# Side-chain requirements of a nanobody interface with Micrococcaceae thioredoxin

The target is a thioredoxin from Micrococcaceae: MATIEVTEATFPETIETNDIVFVDFWAEWCGPCKQFAPVYDAVSQKHDDITFAKVDTEAEQSLAAAAGITSIPTLMAFREKVLVFSQPGAMNATQFGELVDAVKGLDMKEVHEQVAQQQAAAQAGTPAEAPAADAPVQDEQKTN

The starting binder is a nanobody (VHH): EVQLVESGGGLVQAGGSLRLSCVASGITLSTLGAAWYRQPPGNERDWVATIARTGTYYADSVKGRFTVSRDNAKNTLYLQMNSLEPEDTATYYCWDWDYIIWGQGTLVTVSS

Folding the sequences together gives this model.
């Protein structure tokens, strides 16, 4: 499946209507982004069941700001409307393929339970930010 | 239960003003980003305005007329709409980035 361009206007529908969505935040001036682009495209060709979105952060500055993007490239993954992965930096085809497999293998019942627990903790005033996603995400590299 | 509830819509004459509110319950509104969208009758949902940590952003069609803001103490997102035009007629929704949820919407009708 080819990658798709996503804008501020289309972003919520993209997340709502697709089971698994990857999002590559990039810009034309960004060398590492351009090195990652062929990796992203190649892996997308292997997964017809997954949406591979790209967001041009120069054209979509409001979307990038809302997503908390502070460095590019940043790769996000959503599954069943839950942000399950967010990490700055490029990765090679092997790493990205393994990430795709990991996202497809998530126990989404457990993920939704963790989200519900996090929401309940936030209501009670207990910080629960750390258990936001079950996928391989670096704890300190949340996008702002 | 987590939800966003919009209010403040209604019927207004062209050139008038309205202030929409979006109250979050069950969560704290995202410090990353929250946004207003609108869906005109019979049309697709359009983006209106976004408030993020780094500032506020507006669609060209509303820039200079609409202001998005938030009051963290009240856990509320606002949209001040001035100089309203019939083309602003739509159901307005708020949206939160952290929880990927919509509000139920509030209808704004601008008569000529």

The modelled site centers on two helical stretches of the target, E8 to E16 and Q61 to A67. Binder framework residues Y37, W47 and W102 hydrogen bond to the first, while A52 and Y57 of CDR2 lie against the second. CDR3 touches both and extends to target F78, K81 and Q119. Residues are numbered sequentially along each chain, without an antibody numbering scheme.

All structures are predictions, and every outcome comes from comparing computed interfaces, with nothing measured. Each trial modifies the parent sequence, meaning the best design up to that point.

## CDR1, CDR2 and the rim of the site

The first trial, A52G/Y99S, ranks lower than the starting design. In CDR2, A52 rests on target A65, and glycine keeps no stable contact there. In CDR3, Y99 lies against target Q119, whereas serine only grazes Q119 and K81. The pose also shifts. Both substitutions remove contact surface, so either could account for the decline.

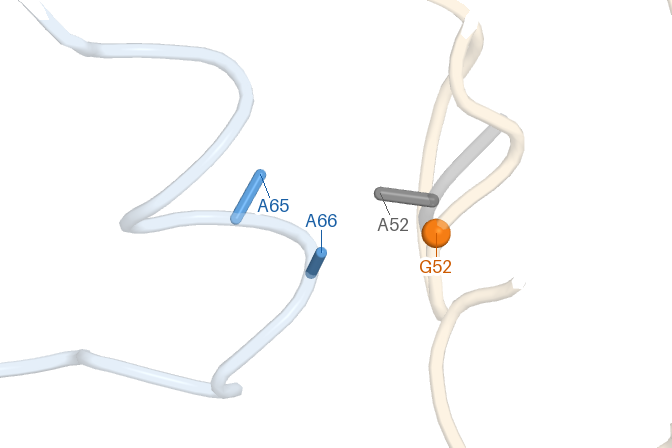
Binder A52G beside target A65 and A66, with the old side chain in gray, the new residue in orange and the target in blue. Only one of the repeated predictions is pictured each time, with dashes for its possible hydrogen bonds; the text follows the consensus of the predictions, so the two can differ.

G33M/Y57S ranks far lower. In the parent sequence, G33 of CDR1 just reaches target A66, and Y57 covers target Q61, S62 and A65. The variant cannot be placed reliably on the target. Methionine may crowd a close approach while serine gives up a broad aromatic contact, but the trial does not separate these effects.

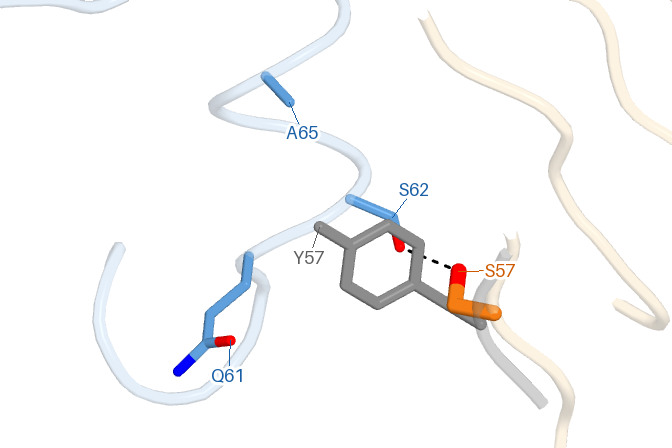
Binder Y57S with target Q61, S62 and A65.

The calculation strongly disfavors A52L. The alanine methyl group meets target A65, and with leucine in its place no dependable pose emerges. A likely reading is that CDR2 sits too close to the helix to admit a large side chain here.

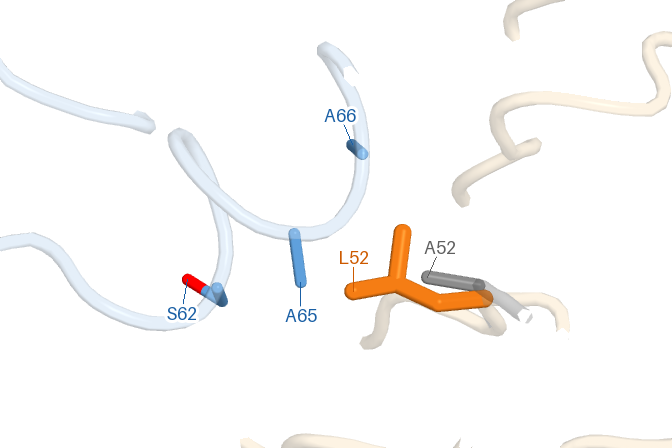
Binder A52L laid onto the parent pose, near target S62, A65 and A66.

G33F also ranks far below the parent sequence. A phenyl ring is added where glycine made only slight contact with target A66, and the placement of the binder becomes uncertain. Because Y57 is retained, this trial shows that a change at position 33 can be damaging by itself.

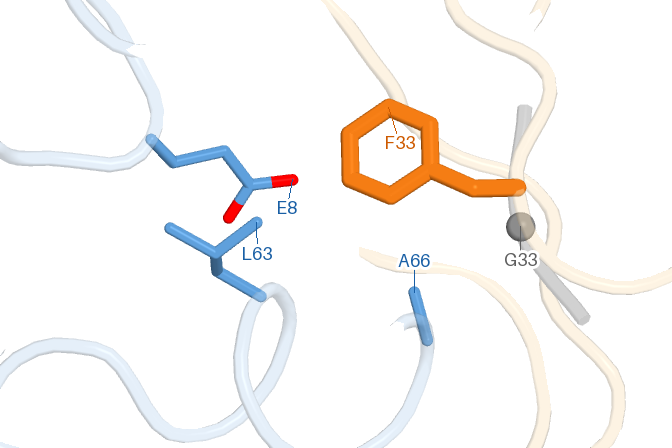
Binder G33F with target E8, L63 and A66.

With G33I, the ranking again falls steeply. The light touch on target A66 gives way to a complex that cannot be modelled with confidence. Flexible, aromatic and branched side chains have now all appeared here in strongly disfavored variants, suggesting that the position needs the small size or backbone freedom of glycine.

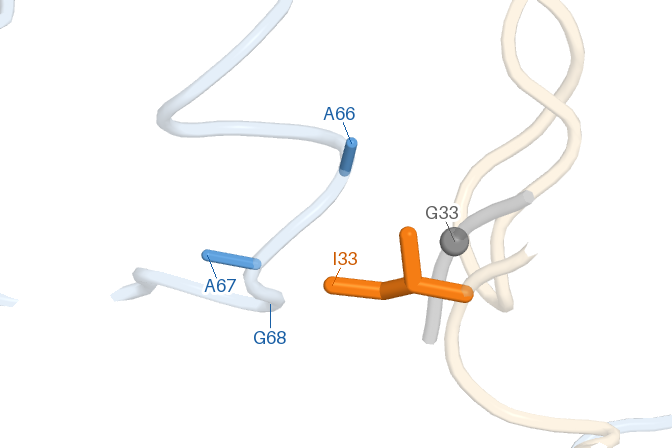
Binder G33I with target A66, A67 and G68.

The CDR2 pair A52S/Y57N is strongly disfavored. Both original residues lie on the target helix around A65, and their polar replacements yield no reliable pose. Serine and asparagine are costly to bury without hydrogen-bond partners, and asparagine covers less surface than tyrosine. These are plausible causes, although neither substitution is tested alone.

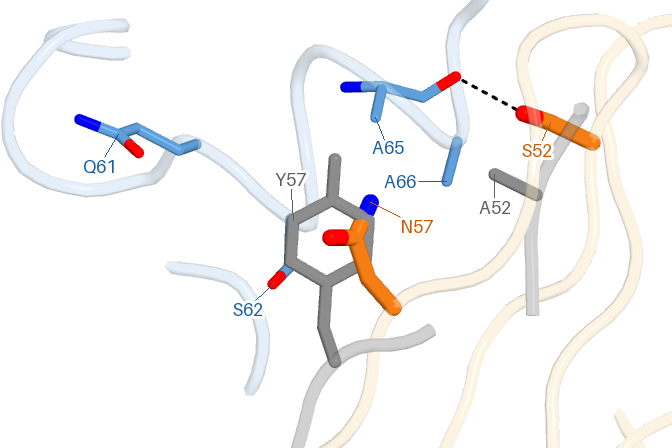
Binder A52S/Y57N with target Q61, S62, A65 and A66.

R53F, also in CDR2, ranks far lower. R53 has no persistent contact with the target, yet the phenylalanine variant lacks a well-defined pose. The contacts do not explain this result.

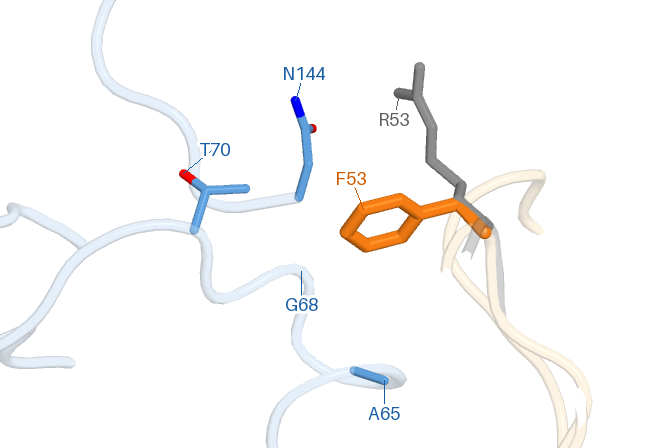
Binder R53F laid onto the parent pose, with target A65, G68, T70 and N144.

## The surface around target E8 and F11

T50G produces a large drop in rank. This CDR2 threonine hydrogen bonds to target E8, as does binder W47, and the glycine variant has no trustworthy placement. A carboxylate within an interface generally needs donors to replace the water it loses, so removal of the hydroxyl is a likely cause, though added flexibility could contribute. The starting design is still the parent sequence.

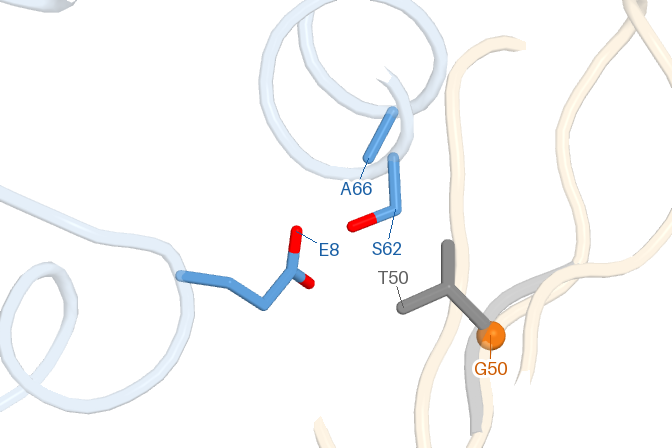
Binder T50G laid onto the parent pose, with target E8, S62 and A66.

W97Y, in CDR3, ranks higher and is carried forward. Tryptophan contacts target F11, L63, A66, A67 and F78. Tyrosine keeps the first three and adds a hydrogen bond to target E8. Elsewhere, binder Y37 gains packing against E8, while binder W95 loses its contact with F11. The phenol appears to suit this boundary between nonpolar and acidic surface, with the new bond outweighing the lost packing.

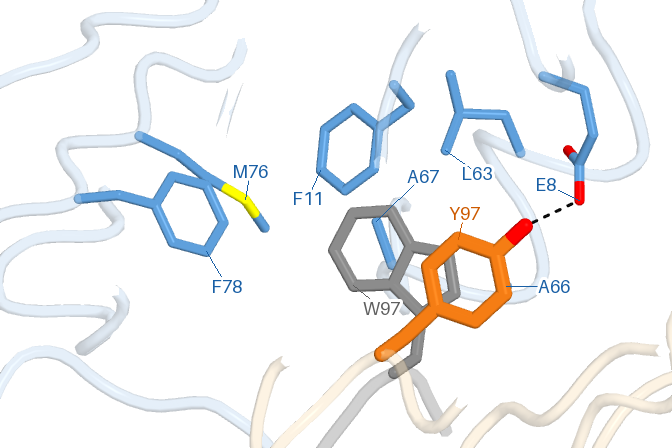
Binder W97Y among target E8, F11, L63, A66, A67 and F78.

Against this new parent sequence, Y97V ranks far lower. Valine cannot supply the side-chain hydrogen bond to target E8 and is probably too short to span F11, L63 and A66. No reliable pose is found. Since both tryptophan and tyrosine support a defined interface, the position seems to need the reach of an aromatic ring, and Y97 stays.

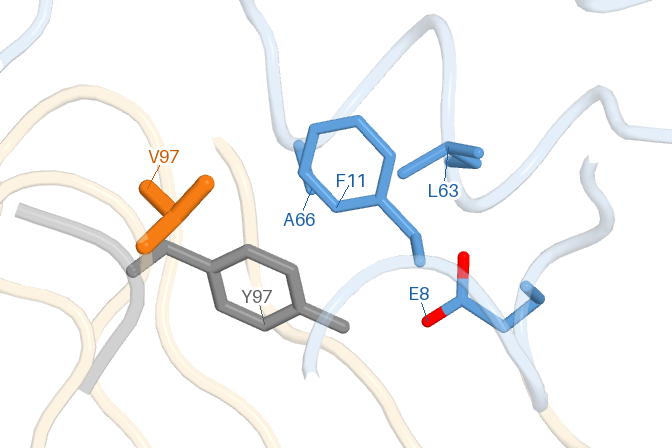
Binder Y97V with target E8, F11, L63 and A66.

A34V/I100Y is favored by the calculation, and both substitutions enter the parent sequence. CDR1 position 34 makes no stable target contact as either residue. In CDR3, I100 at this stage touches target I15 and K81, whereas tyrosine lies against F11 and the strand residues F78 and L83. The pose shifts, and binder T50 gains a hydrogen bond to target S62. Aromatic packing on this hydrophobic patch is an attractive explanation, but an indirect contribution from V34 cannot be excluded.

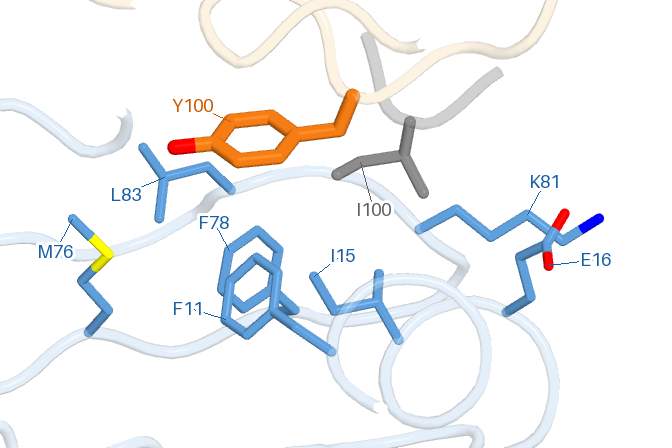
Binder I100Y with target F11, I15, F78, K81 and L83.

## Loop positions at the periphery

L32S, in CDR1, ranks higher and is retained. Leucine rests on target G68, while serine only brushes A65 and A66. No new hydrogen bond to the target appears, so the contacts offer little explanation. A small polar residue may simply be easier to accommodate at this edge of the site.

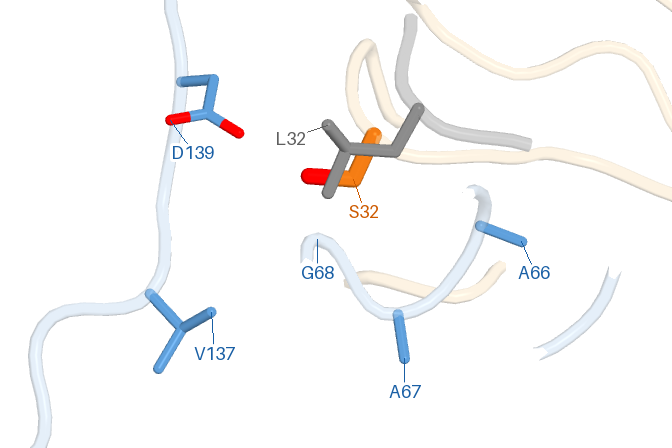
Binder L32S with target A66, A67, G68, V137 and D139.

S32Y/R53Y falls far below the updated parent sequence. Beforehand, S32 makes only glancing contact with target A65 and A66, and R53 has no lasting partner. With the two tyrosines, the pose is unreliable. This agrees with both the apparent preference for a small residue at 32 and the earlier R53F result, so neither substitution can be singled out.

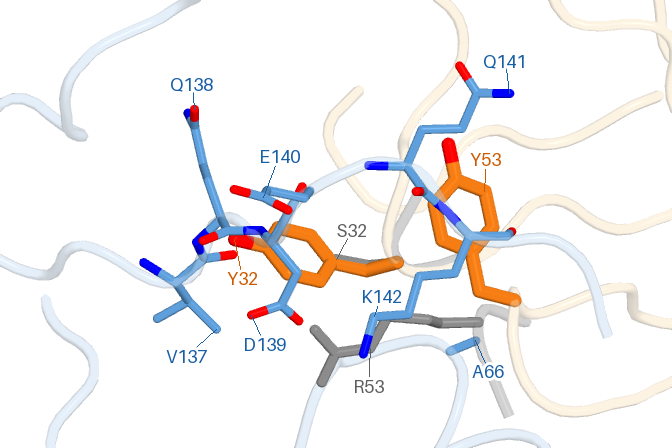
Binder S32Y/R53Y laid onto the parent pose, with target A66 and V137 to K142.

The calculation disfavors G55Y in CDR2. Neither glycine nor tyrosine holds a contact with the target, which leaves the cause unresolved. Glycine often permits tight turns, so an effect on loop shape is possible.

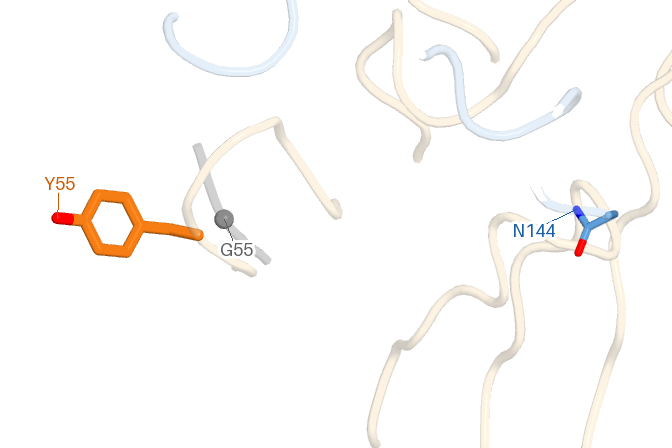
Binder G55Y with target N144.

G26Y, in CDR1, leaves the ranking essentially unchanged. Glycine skims target Q119, A122 and Q123, and tyrosine settles against Q123. Added packing on this peripheral polar residue appears to be worth little, and the substitution is not kept.

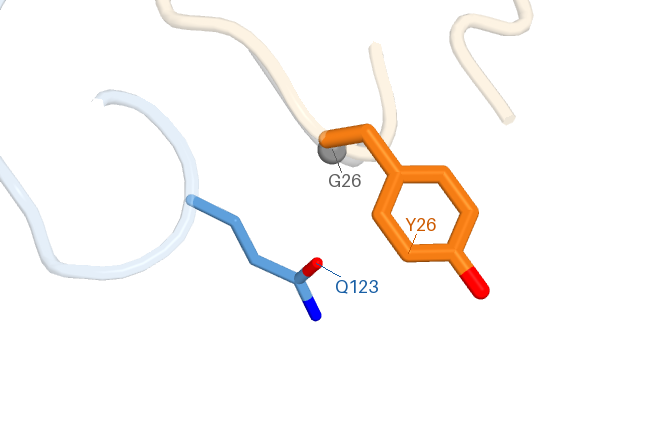
Binder G26Y with target Q123.

D98Q ranks about level with the parent sequence and is not carried forward. Although it neighbors Y97 in CDR3, position 98 has no consistent target contact as either aspartate or glutamine, which may be why removing its charge matters so little.

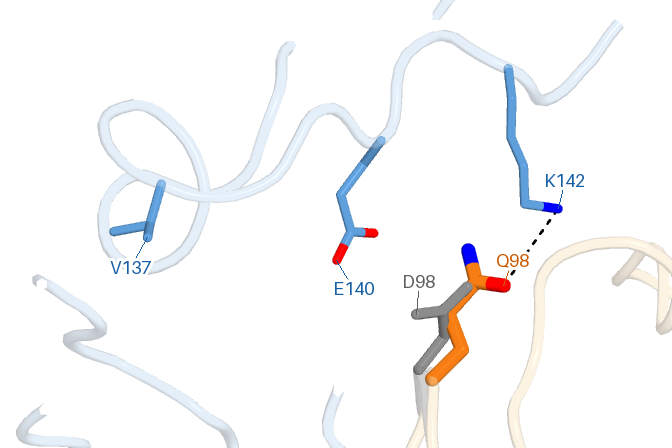
Binder D98Q with target V137, E140 and K142.

## The assembled interface

The best design overall carries L32S/A34V/W97Y/I100Y: EVQLVESGGGLVQAGGSLRLSCVASGITLSTSGVAWYRQPPGNERDWVATIARTGTYYADSVKGRFTVSRDNAKNTLYLQMNSLEPEDTATYYCWDYDYYIWGQGTLVTVSS

It ranks far higher than the starting design, and its interface is predicted with confidence.

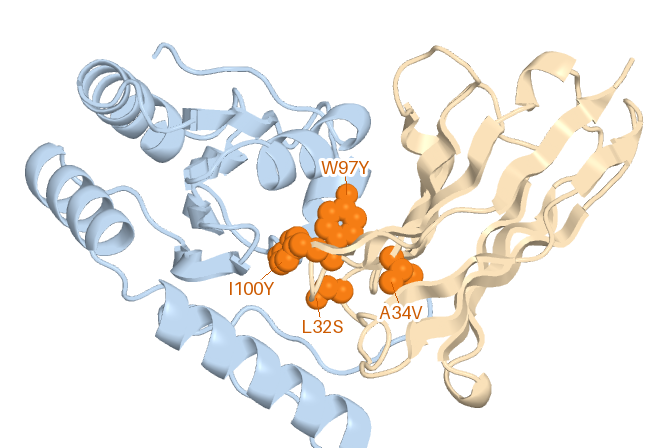
The final complex, with the target in pale blue, the binder in pale orange and the side chains that differ from the start as orange spheres.

The predictions favor a binder that surrounds target E8 with hydrogen-bond donors and covers the adjacent nonpolar surface with aromatic rings. Binder W47, T50 and Y97 bond to E8, Y37 bonds to its backbone, and T50 also bonds to target S62. Tyrosine is the best residue tried at 97, where it combines this polar role with packing on target F11, L63 and A66. Binder Y100, favored together with V34, extends the coverage to target F78 and L83.

On the flanks, binder A52 and Y57 lie along the target helix around A65, W95 and W102 rest on target P12, and W102 bonds to target E16. The framework contacts and W95 are untested, as is a potentially repulsive approach of binder E44 to target E13.

Near target A65 and A66, the calculation prefers small binder residues: serine at 32, glycine at 33 and alanine at 52. It also favors keeping R53 and G55 over the aromatic replacements tried, despite their lack of stable contacts, and every variant lacking Y57 ranks far lower, though always with a second substitution. The changes most clearly predicted to harm the interface are adding bulk at 33 or 52, placing phenylalanine at 53, stripping the side chain from T50, and exchanging the ring at 97 for a short aliphatic group.